Scientist: The target is a DUF1883 domain-containing protein from Myxococcota, possibly a single domain of it: MSDSVFKIECGPLSSVVVEMIGSAANVLVVDWNNLQNYRRGGTVRHLGGFYKQSPAVFRPGAGDWYVIVNSTGRTRASVSVRG

The starting antibody Fv, numbered sequentially along each chain, is: VH: DVQLQESGPSLVKPSQTLSLTCSVTGDSVSSNEWSWIRKFPGNRLEYMGFVLEDGSTGYNPSLKSRISITRDTSKNQYYLDLNSVTTEDTATYYCANEDYDYWGQGTLVTVSA VL: DIVLTQSPATLSVTPGNSVSLSCRASQSVGELLHWYQQKSHESPRLLIKYASQSVSGIPSRFSGSGSGTDFTLSINSVETEDFGMYFCQQIYSPSITFGGGTKLEIK

This is the structural model for those sequences.
């Protein structure tokens, strides 16, 4: 089980696009506080969930965001911001 | 168990770039967040910045124009570069892991003419 | 930046007595606060994570409490090896900060 964490910066109308190759994965979009809650095993406020298909697309609003990609198999992810 | 070891010069002249290496064993540099922290004379601690699993970074705003944190996953090392140093950058520099339960021994860097 | 104010700056204690060290945050940090010990010529040692969670290898005489803005590190029956500096750290903000420290010294 491995986590990958990506830092992104969004404007108010930005889309976050997560492209995955390989196994299905959990994809969560969180702020800094909830990244820390994820790390400590606490309650996490997030966008996203389990994805079997690529891409996963989110519109979290302006700010700094963190994308957590969690997979039990082989998953290669890339994260981009559009718009 | 994870072990971290700082290395680099102990003396740097003003206006030069301070460059340090953190060598990591027992864990992969690409699998975690890694940090640089420094302690000034007088026991004040300052968080400098971090590098995430994807290689992206976050920096202390007071240092943002001068700091760079990078890594080499093939060597299992991550690095600190601090540009344009002054005597006020004299400190003991530490590397630490994501959970702050593993720290290097620290390396004293003196900035003097 | 979130300012962490530690008090007292110096605390003198006779070994065997118990003490409490205070850390106050300028805004709520929830439970995202850690405590460290640092002795002379040593690296910081994590004592308590997330305000109150124990850390493997740390003696049980160390405990933490609090949330929000007010945090306490308690040392029950201080031993001679406990003298040194104690720092709090918040990780609530990505602009991570430390408190100014409390020196624990022999009375």
């Amino acid at each position: 089980m491995s986590d990958s964490v990506f830092k992104i910066e969004c404007g108010p109308l930005s889309s976050v696009v997560v492209e995955m190759i390989g196994s299905a994965a959990n994809v969560l979009v969180v702020d800094w506080n909830n990244l820390q809650n994820y790390r400590r095993g606490g309650t996490v406020r997030h966008l996203g969930g389990f994805y079997k298909q690529s891409p996963a697309v989110f519109r979290p609003g302006a700010g700094d965001w963190y994308v957590i990609v969690n997979s039990t198999g082989r998953t290669r992810a890339s994260v981009s911001v559009r718009g | 168990d994870v072990q971290l070891q700082e290395s680099g010069p102990s003396l740097v002249k003003p206006s030069q770039t301070l460059s340090l290496t953190c060598s990591v064993t027992g864990d992969s540099v690409s699998s975690n967040e890694w940090s640089w922290i420094r302690k000034f004379p007088g026991n004040r601690l300052e968080y400098m910045g971090f590098v995430l699993e994807d290689g992206s970074t976050g920096y202390n705003p007071s240092l943002k124009s001068r700091i760079s944190i990078t890594r080499d996953t093939s060597k299992n090392q991550y690095y600190l570069d601090l540009n344009s140093v002054t005597t006020e950058d004299t400190a003991t520099y530490y590397c630490a892991n994501e959970d702050y339960d593993y720290w290097g021994q620290g390396t004293l860097v003196t900035v003097s003419a | 930046d979130i300012v962490l104010t530690q008090s007292p700056a110096t605390l003198s204690v006779t070994p065997g007595n118990s003490v409490s060290l205070s850390c106050r945050a300028s805004q709520s940090v929830g439970e995202l606060l850690h405590w460290y010990q640092q002795k002379s010529h040593e690296s910081p040692r994590l004592l308590i994570k997330y305000a109150s969670q124990s850390v493997s290898g740390i003696p049980s005489r160390f405990s933490g409490s609090g949330s929000g803005t007010d945090f306490t590190l308690s040392i029950n029956s201080v031993e001679t090896e406990d003298f040194g500096m104690y720092f709090c750290q918040q990780i609530y903000s990505p602009s991570i900060t430390f408190g100014g420290g409390t020196k624990l010294e022999i009375k």

Colleague: The structures and effects we discuss are computed, not measured, and real binding may differ.

Scientist: Is the predicted effect of light-chain leucine 32 to lysine on affinity positive, negative, or null?

Colleague: Negative. Leu32, in CDR-L1, lies against the target's Gln36 and Arg40, while the mutant cannot be placed reliably. A positive charge beside that arginine is probably unwelcome.

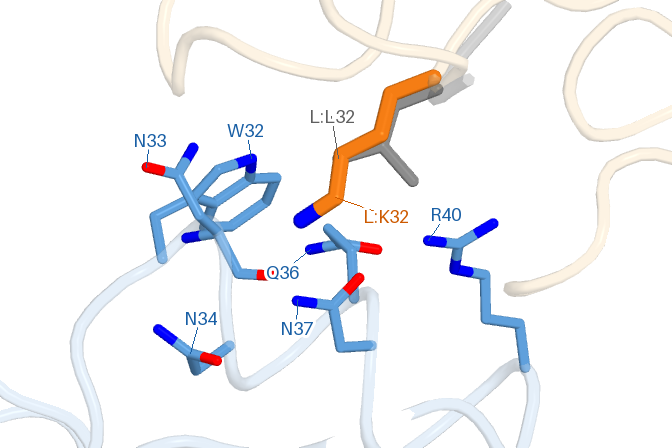
Light-chain leucine 32 to lysine, overlaid on the earlier pose near target Gln36 and Arg40, with the old side chain gray, the new one orange and target residues blue. Only one of the repeated predictions is pictured each time, with dashes for its possible hydrogen bonds; the text follows the consensus of the predictions, so the two can differ.

Scientist: Is predicted binding diminished by light-chain isoleucine 96 to phenylalanine?

Colleague: Yes, diminished. Ile96, in CDR-L3, rests on the target's Trp32, and with phenylalanine the binding mode becomes uncertain. The ring may be too bulky where several binder residues already surround that tryptophan.

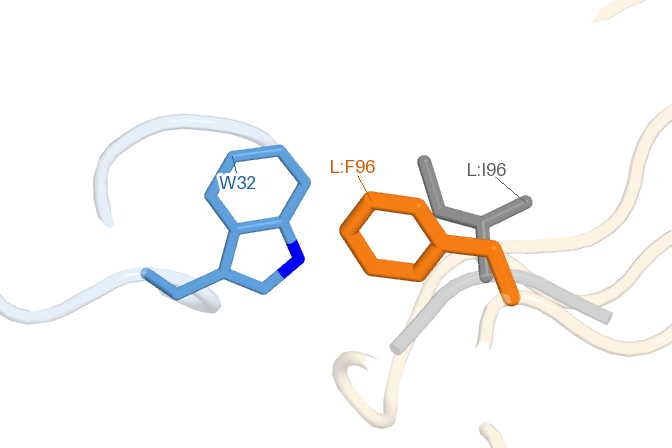
Light-chain isoleucine 96 to phenylalanine, with target Trp32.

Scientist: Would you label heavy-chain serine 56 to methionine a predicted gain, loss, or neutral for binding?

Colleague: A loss. Ser56, in CDR-H2, only grazes the target's Lys7, and no dependable complex emerges with methionine. So faint a contact doesn't explain the result.

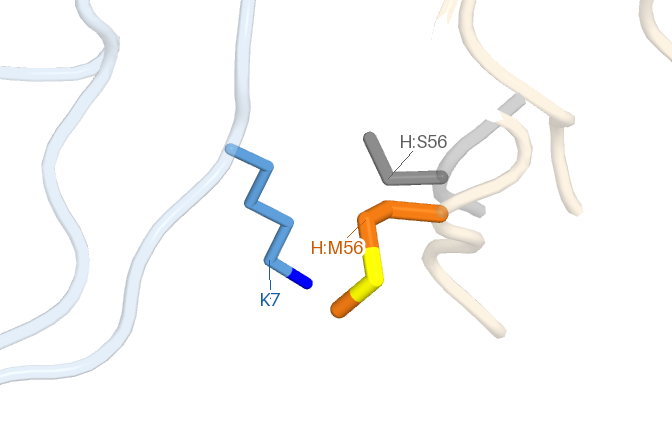
Heavy-chain serine 56 to methionine, with target Lys7.

Scientist: What do you anticipate for binding with light-chain proline 94 to serine?

Colleague: A predicted improvement, so this mutant becomes the reference. Serine keeps proline's contact with the target's Trp32. Neighbouring light-chain Ser93 gains a backbone hydrogen bond to that tryptophan, while light-chain Ile96 loses its packing there. Removing the proline ring may let CDR-L3 settle more comfortably.

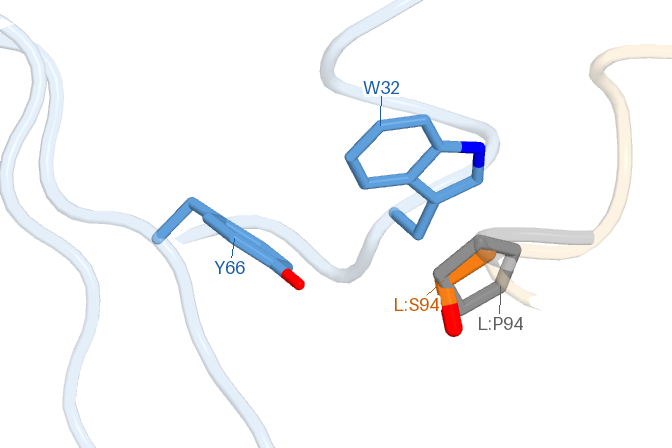
Light-chain proline 94 to serine, with target Trp32 and Tyr66.

Scientist: Is light-chain tyrosine 50 to leucine expected to increase affinity?

Colleague: No, a large decrease is expected. Tyr50, in CDR-L2, lies against the target's Arg40, and the mutant has no convincing placement. An aromatic face suits arginine's flat, charged end, which leucine probably cannot support as well.

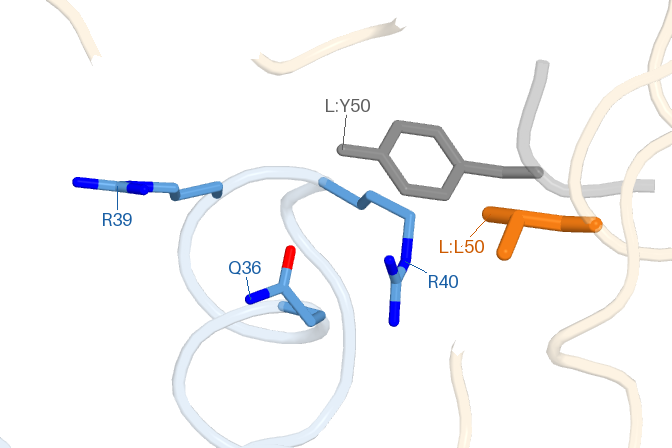
Light-chain tyrosine 50 to leucine, with target Gln36, Arg39 and Arg40.

Scientist: How does heavy-chain serine 56 to threonine affect predicted affinity?

Colleague: Very negatively. In the current reference, Ser56 packs against the target's Lys7, but the threonine mutant's position is unresolved. The hydroxyl is retained, so the added methyl branch may be the trouble.

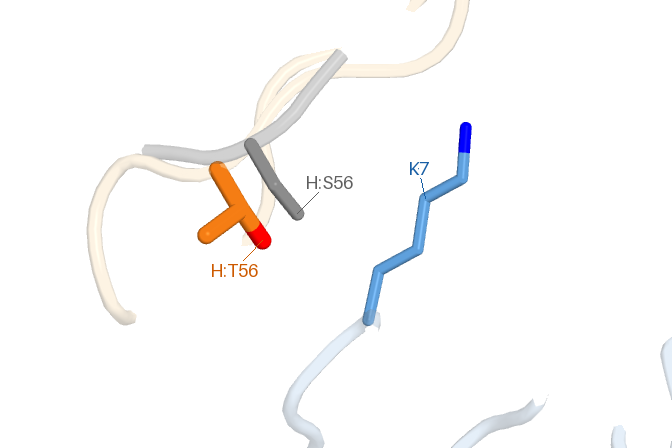
Heavy-chain serine 56 to threonine, with target Lys7.

Scientist: Does heavy-chain serine 56 to tryptophan diminish modelled binding?

Colleague: Yes, greatly. Serine's fit against the target's Lys7 gives way to another uncertain complex. Together with methionine and threonine, this suggests little tolerance for anything larger than serine.

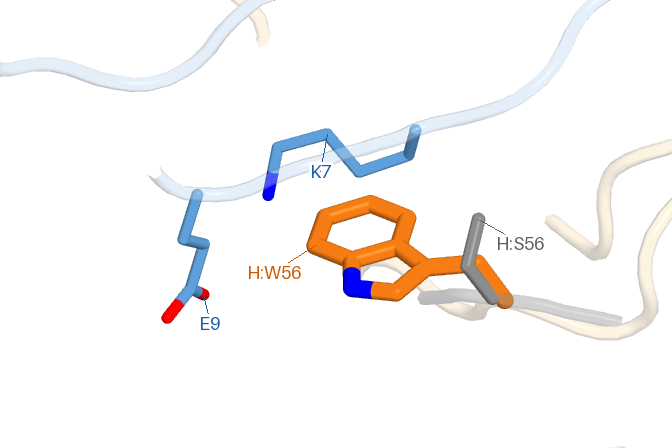
Heavy-chain serine 56 to tryptophan, with target Lys7 and Glu9.

Scientist: Is light-chain tyrosine 92 to glutamine a computed gain, loss, or neutral?

Colleague: A loss. Tyr92, in CDR-L3, both packs against and hydrogen-bonds to the target's Asn33, whereas the mutant's arrangement is unclear. Glutamine can form hydrogen bonds too, so the ring's broad surface may be what is missed.

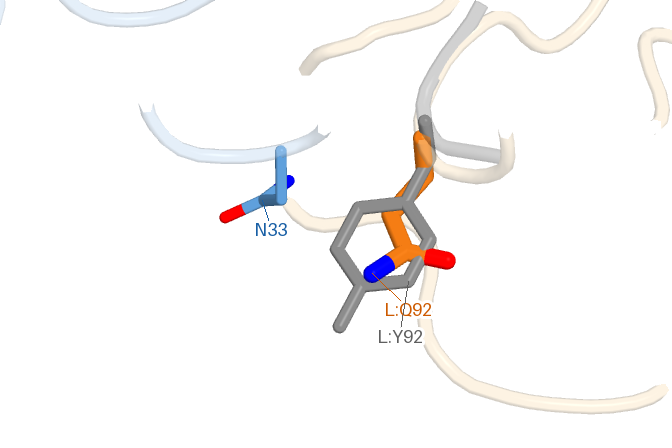
Light-chain tyrosine 92 to glutamine, with target Asn33.

Scientist: What should happen to binding with heavy-chain aspartate 54 to glycine?

Colleague: It is predicted to improve, giving a new reference. Asp54, in CDR-H2, touches the target's Phe6 and hydrogen-bonds to the Lys7 backbone. Glycine instead makes a backbone-to-backbone hydrogen bond with target Val5. Heavy-chain Leu52 gains packing on Val5 and Phe6, and heavy-chain Ser56 bonds to the Lys7 backbone. Hydrogen bonds from heavy-chain Thr57 to Lys7 and light-chain Tyr92 to target Asn33 disappear. Without the side chain, the loop seems to fit this strand more closely.

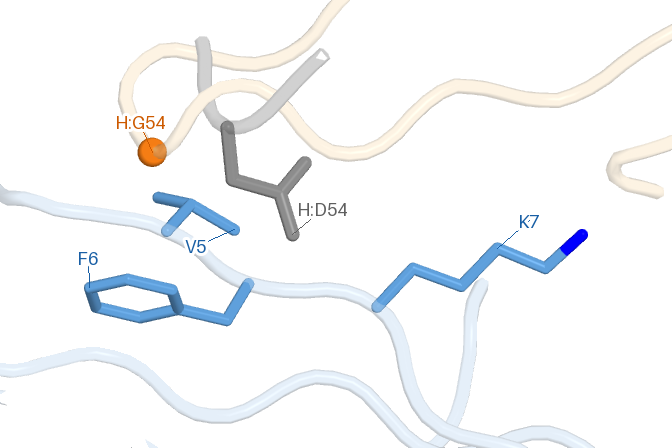
Heavy-chain aspartate 54 to glycine, with target Val5, Phe6 and Lys7.

Scientist: Should heavy-chain glutamate 53 to glutamine raise affinity?

Colleague: No, a decrease is expected. Glu53 rests on the target's Val5 and forms a salt bridge with its Arg39. Glutamine loses the bridge and merely brushes target Asp3, Ser4 and Val5. The two side chains are similar in shape, so charge is the likely difference.

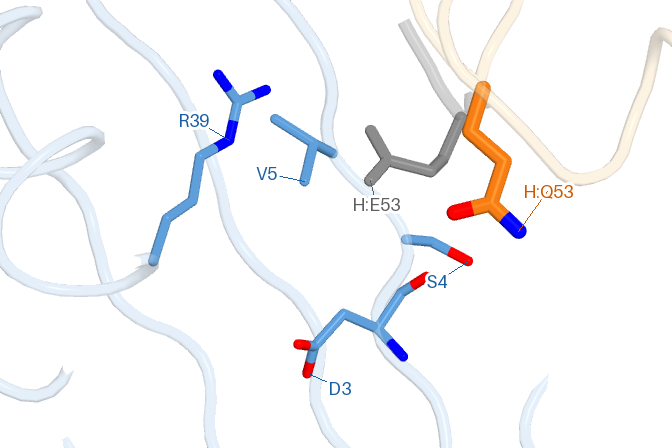
Heavy-chain glutamate 53 to glutamine, with target Asp3, Ser4, Val5 and Arg39.

Scientist: Is the modelled effect of light-chain glutamate 31 to aspartate positive, negative, or null?

Colleague: Positive, and it joins the reference. Both acids form a salt bridge from CDR-L1 to the target's Arg40, though light-chain Leu32 now loses contact with that arginine. The shorter side chain may hold the bridge with less flexibility, but the contacts alone don't explain the gain.

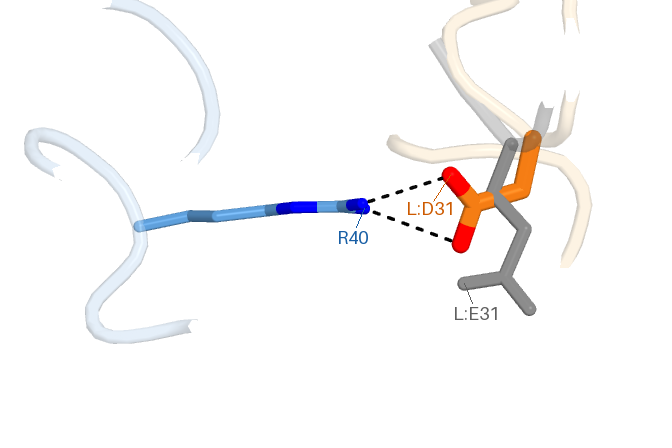
Light-chain glutamate 31 to aspartate, with target Arg40.

Scientist: Is predicted binding diminished by light-chain serine 94 to glycine?

Colleague: Yes, sharply. Serine sits against the target's Trp32, which glycine hardly reaches. The binder shifts, and light-chain Tyr92 loses a backbone hydrogen bond to target Asn33. This position seems to need a side chain to support the tryptophan.

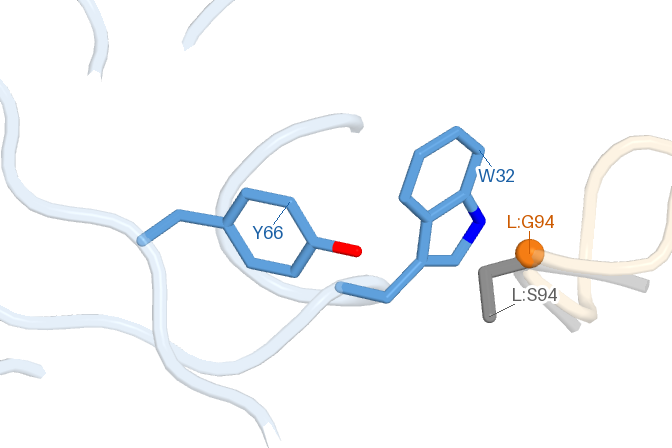
Light-chain serine 94 to glycine, with target Trp32 and Tyr66.

Scientist: How would you label heavy-chain serine 56 to valine: gain, loss, or neutral?

Colleague: A large predicted loss. Ser56 now packs against the target's Phe6 and Lys7 and hydrogen-bonds to the Lys7 backbone. Valine keeps only the Lys7 packing. Heavy-chain Leu52 also comes away from target Phe6, Lys7 and Tyr66, although light-chain Leu32 picks up target Asn33. Valine lacks the hydroxyl, but threonine has one and also fares badly, so small size probably matters too.

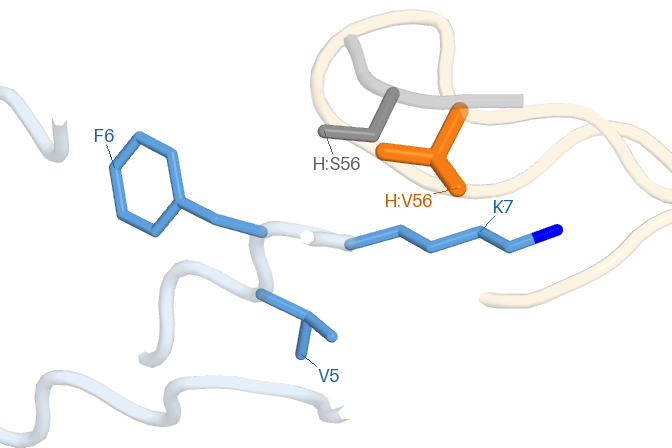
Heavy-chain serine 56 to valine, with target Val5, Phe6 and Lys7.

Scientist: What outcome do you anticipate for light-chain isoleucine 91 to valine?

Colleague: A decline in predicted binding. The backbone hydrogen bond from this CDR-L3 position to the target's Trp32 survives, but packing on target Gln36 is lost. Valine, one carbon smaller, apparently falls short.

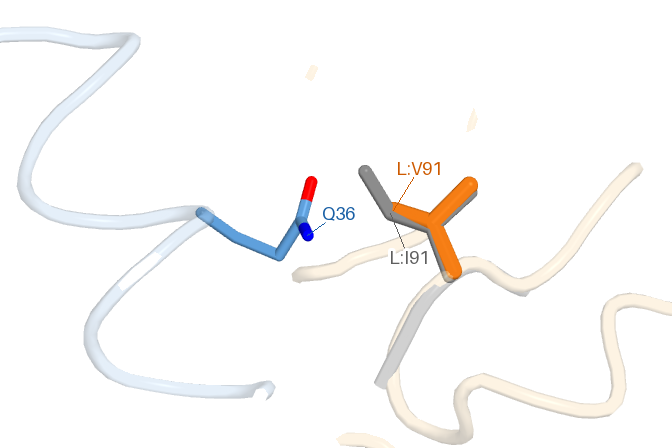
Light-chain isoleucine 91 to valine, with target Gln36.

Scientist: Is heavy-chain glycine 54 to leucine expected to increase affinity?

Colleague: No, a steep decrease is expected. Leucine keeps the backbone hydrogen bond with the target's Val5 and adds packing on Ser4, Val5 and Phe6, so the contacts don't account for it. Since glycine also beats aspartate, the loop may need a backbone shape or close approach that side chains hinder.

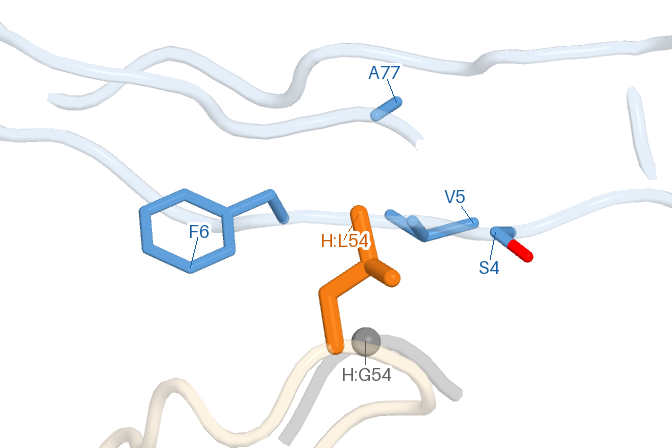
Heavy-chain glycine 54 to leucine, with target Ser4, Val5, Phe6 and Ala77.

Scientist: What is the predicted effect of light-chain serine 94 to glutamate on affinity?

Colleague: Positive, so it becomes the reference. Glutamate preserves serine's packing on the target's Trp32 and adds a salt bridge to its Lys7 and a hydrogen bond to its Tyr66. These seem to outweigh the nearby like charge of target Asp64.

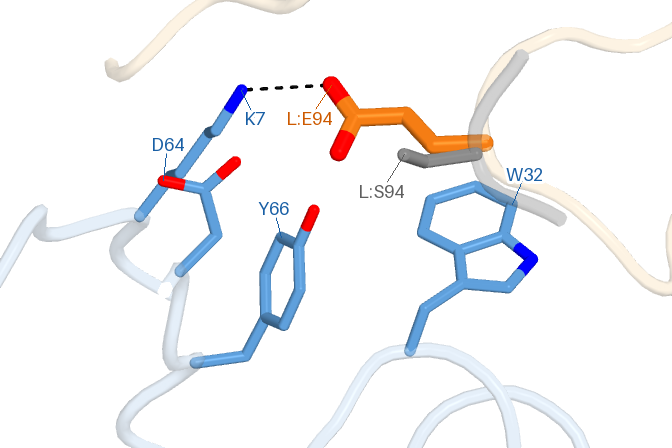
Light-chain serine 94 to glutamate, with target Lys7, Trp32, Asp64 and Tyr66.

Scientist: Which design is best overall?

Colleague: The one combining heavy-chain aspartate 54 to glycine, light-chain glutamate 31 to aspartate, and light-chain proline 94 to glutamate, reached through serine. It is predicted to bind far better than the starting antibody, with a confidently modelled interface.

Its sequence is: VH: DVQLQESGPSLVKPSQTLSLTCSVTGDSVSSNEWSWIRKFPGNRLEYMGFVLEGGSTGYNPSLKSRISITRDTSKNQYYLDLNSVTTEDTATYYCANEDYDYWGQGTLVTVSA VL: DIVLTQSPATLSVTPGNSVSLSCRASQSVGDLLHWYQQKSHESPRLLIKYASQSVSGIPSRFSGSGSGTDFTLSINSVETEDFGMYFCQQIYSESITFGGGTKLEIK

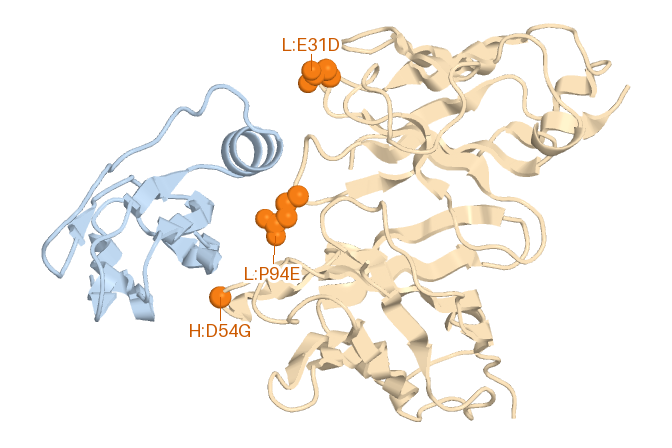
The whole final complex, with the target pale blue, the binder pale orange and side chains that differ from the start as orange spheres.

Scientist: What does this target want from a binder?

Colleague: The predictions favor acids facing its basic residues: heavy-chain Glu33, Glu53 and Glu98 at Arg39, light-chain Asp31 at Arg40, and light-chain Glu94 at Lys7.

On the target's helical surface, they favor well-fitted packing. Heavy-chain Phe50 and light-chain Glu94 and Ile96 surround Trp32. Light-chain Leu32 and Ile91 meet Gln36, and the aromatic light-chain Tyr50 and Tyr92 cover Arg40 and Asn33.

Along the target strand from Val5 to Lys7, they favor small residues that hydrogen-bond to its backbone, namely heavy-chain Gly54 and Ser56, with heavy-chain Leu52 supplying hydrophobic contact.

They argue against enlarging heavy-chain positions 54 and 56 or neutralizing heavy-chain Glu53. On the light-chain side, they disfavor lysine at 32, phenylalanine at 96, valine at 91, glycine at 94, and giving up the ring at 50 or 92.